# Designing a minibinder for a hydrogenase maturation factor

The target is a bacterial hydrogenase maturation factor.

Target sequence: MCLGIPGKVVAVNQDENWAVIESFGVQKKVSIALVDEEVAPGDYLMVHTGYALGKIDLKEAESSLKLWEEILFAKQPS

Starting binder sequence: SERLLDLARALISRVRFLRAFFGDDASEEDLMRLMRRMARRFLLKELGGDSEEDVRLLMDGVREYMRSGDEERAIRDFRRRIQ

All structures and binding outcomes here are computed predictions, not measurements.

## 1. What does F22L do in the binder's first helix?

It is predicted to impair binding severely. Binder F22 lies against target S23, V26 and K28, whereas the leucine variant cannot be placed reliably on the target. The ring may supply packing that this particular design needs. The starting sequence remains the incumbent, the best design so far.

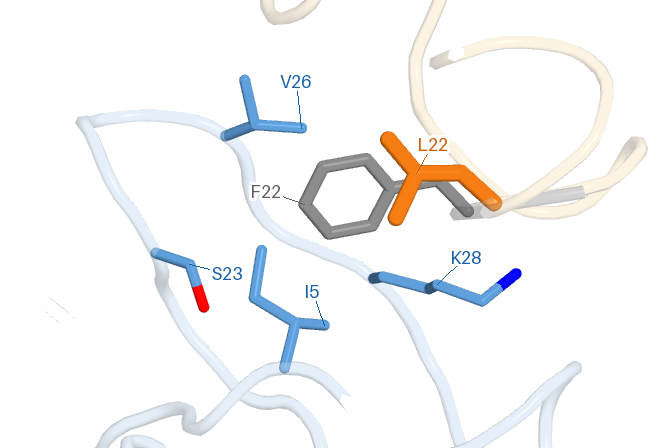
F22L beside target I5, S23, V26 and K28, with the old side chain gray, the new one orange and target residues blue. Throughout, dashed lines are the polar contacts of just the one model drawn; some don't hold up in repeat predictions, and the text doesn't count them.

## 2. How do D25Q in the loop and D30W in helix 2 fare?

The calculation strongly disfavors the pair. Binder D25 only grazes target K29, but D30 rests on target V26 and hydrogen-bonds to the Q27 backbone. Tryptophan may be too bulky there, though the variant gives no dependable complex to check. The incumbent stays.

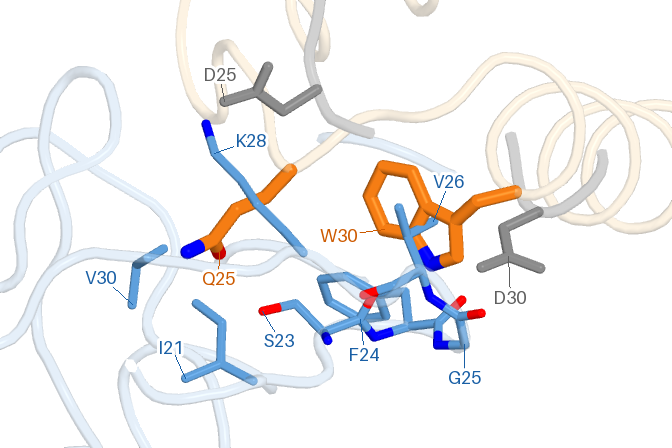
D30W and D25Q overlaid on the earlier pose, near target F24, G25, V26 and K28.

## 3. What follows from L18Y in helix 1?

Affinity is expected to fall sharply, so leucine stays. Binder L18 meets target L72, and with tyrosine the binding mode becomes uncertain. A larger ring with a polar hydroxyl probably fits this nonpolar contact poorly.

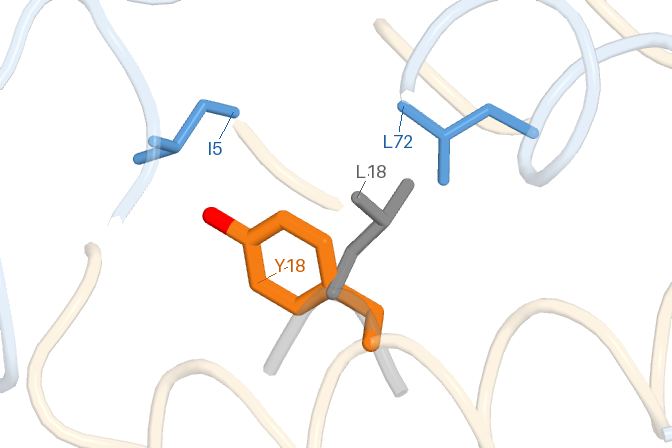
L18Y with target I5 and L72.

## 4. What happens when helix 2 takes M38I and F42W?

The pair is predicted to improve binding and makes a new incumbent. Binder W42 keeps phenylalanine's contacts with target F73, A74 and K75 and adds a hydrogen bond to the F73 backbone. Binder I38 touches target F73 but, unlike methionine, misses L72. Tryptophan's ring NH plausibly explains the gain, although neither change is tested alone.

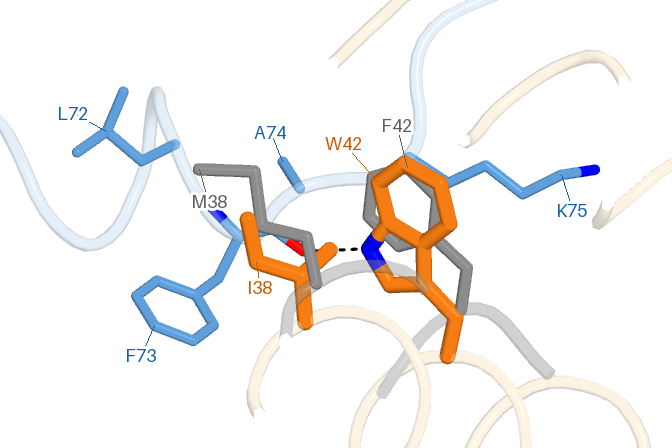
F42W and M38I with target L72, F73, A74 and K75.

## 5. How does A26T in the loop combine with W42D in helix 2?

The combination is predicted to be very harmful and is dropped. Binder A26 hardly reaches the target, while W42 covers target F73 through K75. No trustworthy pose emerges, but trading that broad ring for a small charged group is the likelier cause.

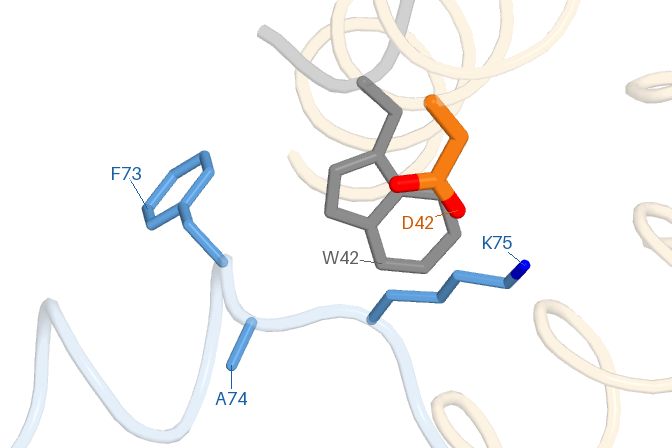
W42D with target F73, A74 and K75.

## 6. What about L7M, F21Q and F22L in helix 1, plus A26V in the loop?

This variant is favored by the calculation, and all four changes carry forward. Binder V26 now leans on target V26, and L22 on target V26 and K28. Binder M7 loses leucine's contact with target K75, and Q21 only skims the surface around target G4 and W68 that phenylalanine covered.

Elsewhere, binder R14 and I38 regain packing on target L72, and binder F17 on target W68, which may offset the losses. F22L was strongly disfavored alone, so its effect seems to depend on the surrounding sequence.

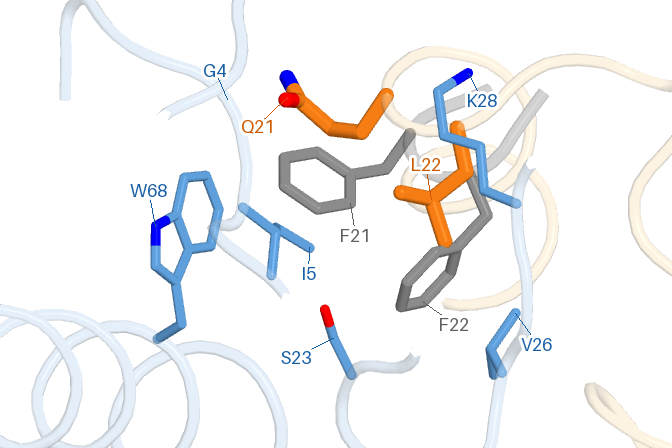
F21Q and F22L with target G4, I5, V26, K28 and W68.

## 7. What is the effect of A10Q in helix 1?

It is expected to enhance affinity and joins the incumbent. Alanine touches target P77, whereas the longer, polar glutamine lies against target Q76 and hydrogen-bonds to its backbone. Binder D6 also gains a salt bridge to target K75 and a hydrogen bond to S78, suggesting that glutamine helps settle the target's tail.

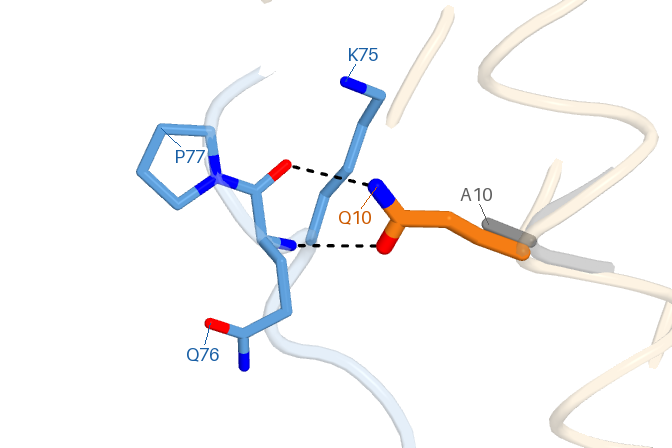
A10Q with target K75, Q76 and P77.

## 8. How does F17L in helix 1 compare?

The change is predicted to be helpful and is kept. Phenylalanine contacts target W68, I71 and L72; leucine retains only W68, while binder I38 recovers a contact with target L72 lost in the previous variant. The smaller side chain may let its neighbors seat better, but the contacts do not fully explain the gain.

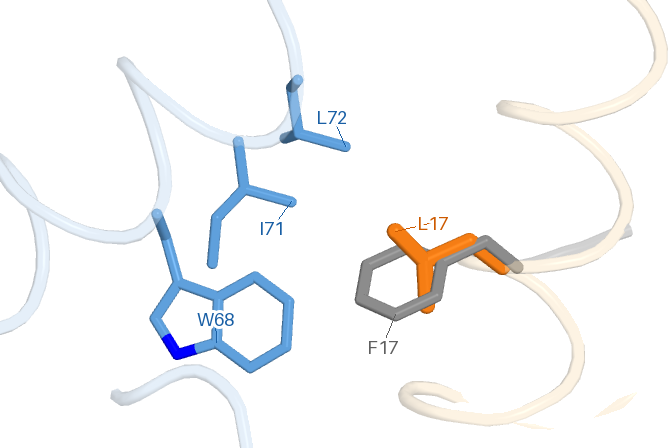
F17L with target W68, I71 and L72.

## 9. What do L18I in helix 1 and L34S in helix 2 do together?

They are expected to reduce affinity greatly, leaving the incumbent in place. Binder L18 contacts target L72, and binder L34 sits among target F24, V26 and F73. The variant has no reliable placement. Small, polar serine probably leaves that hydrophobic patch uncovered, though isoleucine's different shape could also contribute.

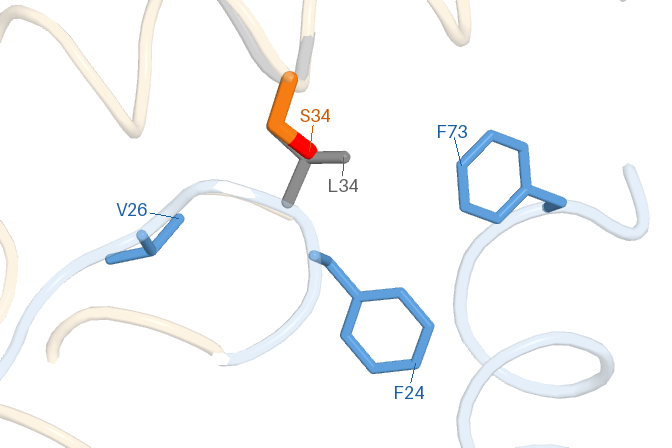
L34S overlaid on the earlier pose, with target F24, V26 and F73.

## 10. Where do R3E and Q21V in helix 1 lead?

The calculation favors them, and both enter the incumbent. Binder position 3 makes no lasting target contact before or after. In the previous incumbent, Q21 contacts target I5 and W68; valine keeps these, adds G4 and forms a backbone-to-backbone hydrogen bond with target T49. A compact nonpolar side chain may let the backbones approach, although a charge effect from R3E cannot be excluded.

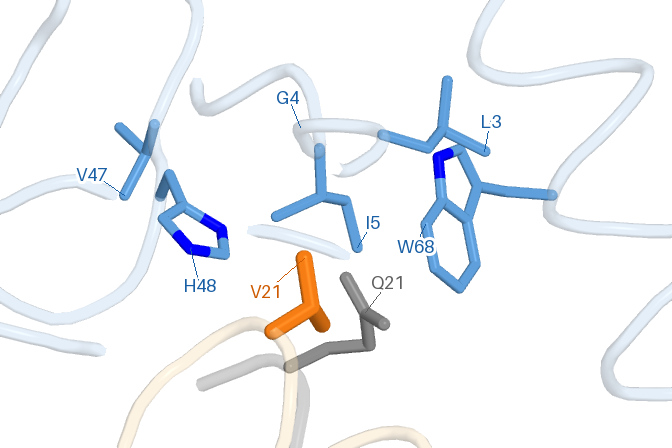
Q21V with target L3, G4, I5, V47, H48 and W68.

## 11. What comes of Q10I in helix 1 with L34I in helix 2?

A large loss of affinity is predicted, so neither is kept. Binder I10 still touches target Q76, but its side chain cannot hydrogen-bond to the backbone. Binder I34 holds target F24 and V26 yet loses F73, perhaps because it branches closer to the helix than leucine. Either loss could matter.

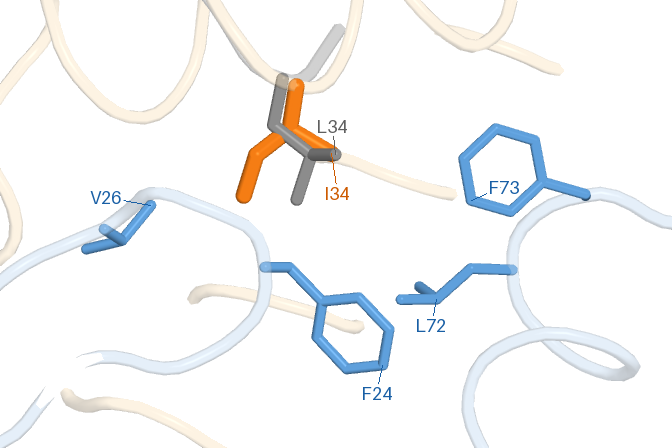
L34I with target F24, V26, L72 and F73.

## 12. How does helix 2 respond to L34V and W42Y?

The variant is strongly disfavored by the calculation and set aside. The shorter binder V34 merely brushes target F24 and V26 and misses F73. Binder Y42 retains target A74 and K75 but gives up both packing and hydrogen bonding with F73. Poorer coverage of target F73 is a likely cause.

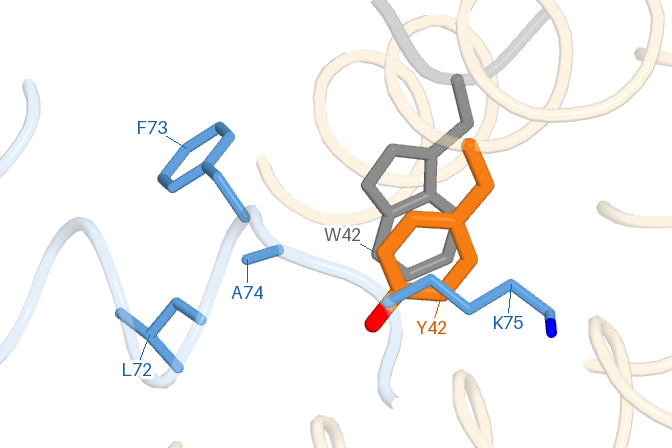
W42Y with target L72, F73, A74 and K75.

## 13. What results from V21F in helix 1, G23D in the loop, and R37S and E46Y in helix 2?

Together they are predicted to impair binding greatly, and the incumbent stands. Binder F21 adds a contact with target L3 but loses the T49 hydrogen bond, and S37 loses arginine's bond to the target F24 backbone. Binder D23 gains a salt bridge to target K28, while Y46 contacts target K75 as glutamate did. The lost bonds may outweigh the additions, but no change can be singled out.

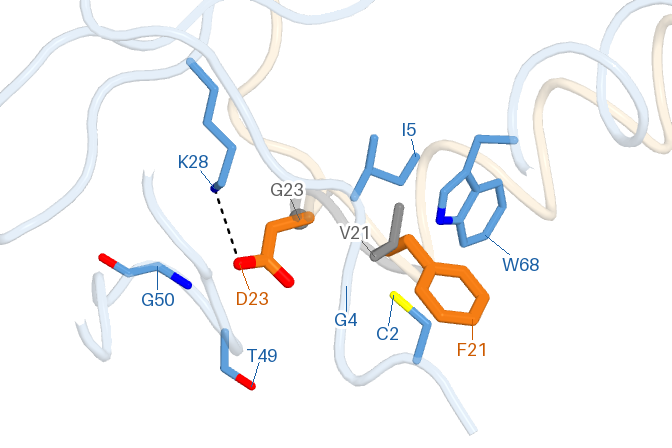
V21F and G23D with target G4, I5, K28, T49 and W68.

## 14. What do V21L in helix 1 and W42F in helix 2 bring?

They are predicted to be harmful and are not adopted. Binder L21 preserves the bond to target T49 but touches C2 in place of G4. Binder F42 still covers target F73 through K75, without the hydrogen bond. This fits a role for tryptophan's NH, though leucine's extra bulk may also count.

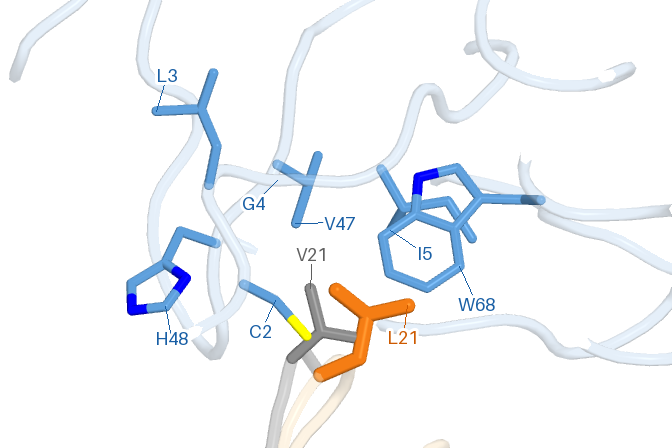
V21L with target C2, G4, I5 and W68.

## 15. What does R41F do in helix 2?

It is predicted to be harmless but offers no clear gain, so arginine stays. Both side chains rest against target F73, suggesting that arginine's nonpolar stem serves about as well as a ring.

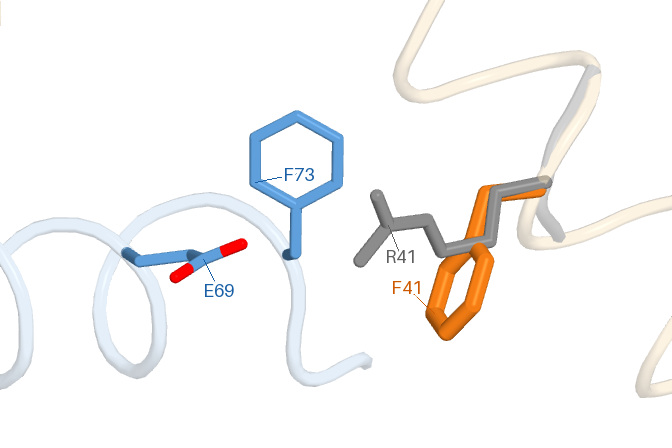
R41F with target E69 and F73.

## 16. How do M7L and Q10A in helix 1 fare?

Restoring these starting residues is expected to reduce affinity, and the incumbent holds. Binder position 7 loses target K75, position 10 loses its packing and hydrogen bond with target Q76, and binder D6 loses its salt bridge. This mirrors variant 7 and again suggests that holding the target's tail matters.

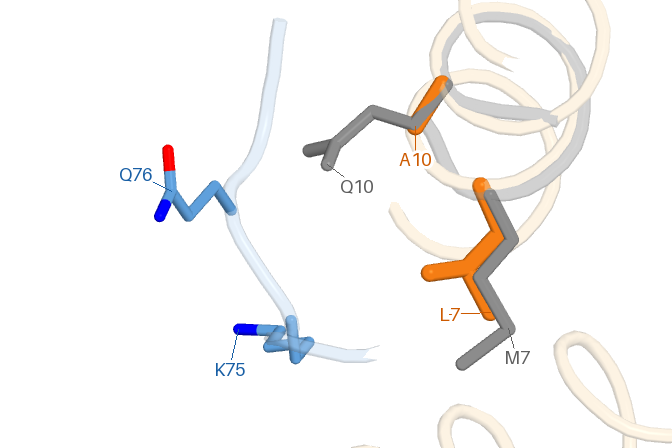
Q10A and M7L with target K75 and Q76.

## What this target wants from a binder

The best design is variant 10, predicted to bind far better than the start. It carries R3E, L7M, A10Q, F17L, F21V, F22L, A26V, M38I and F42W.

Final binder sequence: SEELLDMARQLISRVRLLRAVLGDDVSEEDLMRLMRRIARRWLLKELGGDSEEDVRLLMDGVREYMRSGDEERAIRDFRRRIQ

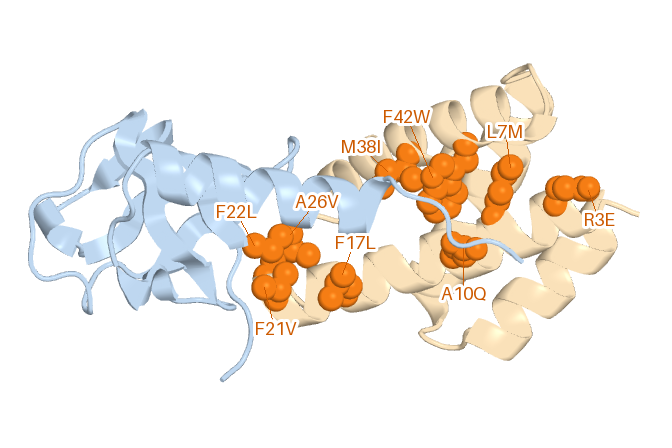
The final complex, with the target pale blue, the binder pale orange and side chains that differ from the start as orange spheres.

The predictions favor a closely fitted hydrophobic center: binder L17 on target W68, L18 and I38 on target L72, and L34 among target F24, V26 and F73. A compact valine at binder position 21 suits target G4, I5 and W68.

Around that center, they favor hydrogen bonds to the target's backbone from binder Q10, R14, D30, R37 and W42, with salt bridges from binder D6 and D25 to target K75 and K28, respectively. Binder position 41 accepts arginine or phenylalanine.

They argue against tyrosine at binder position 18. With less certainty, because the changes came in groups, they also disfavor replacing Q10, L34 or W42, enlarging V21, or putting tryptophan at position 30.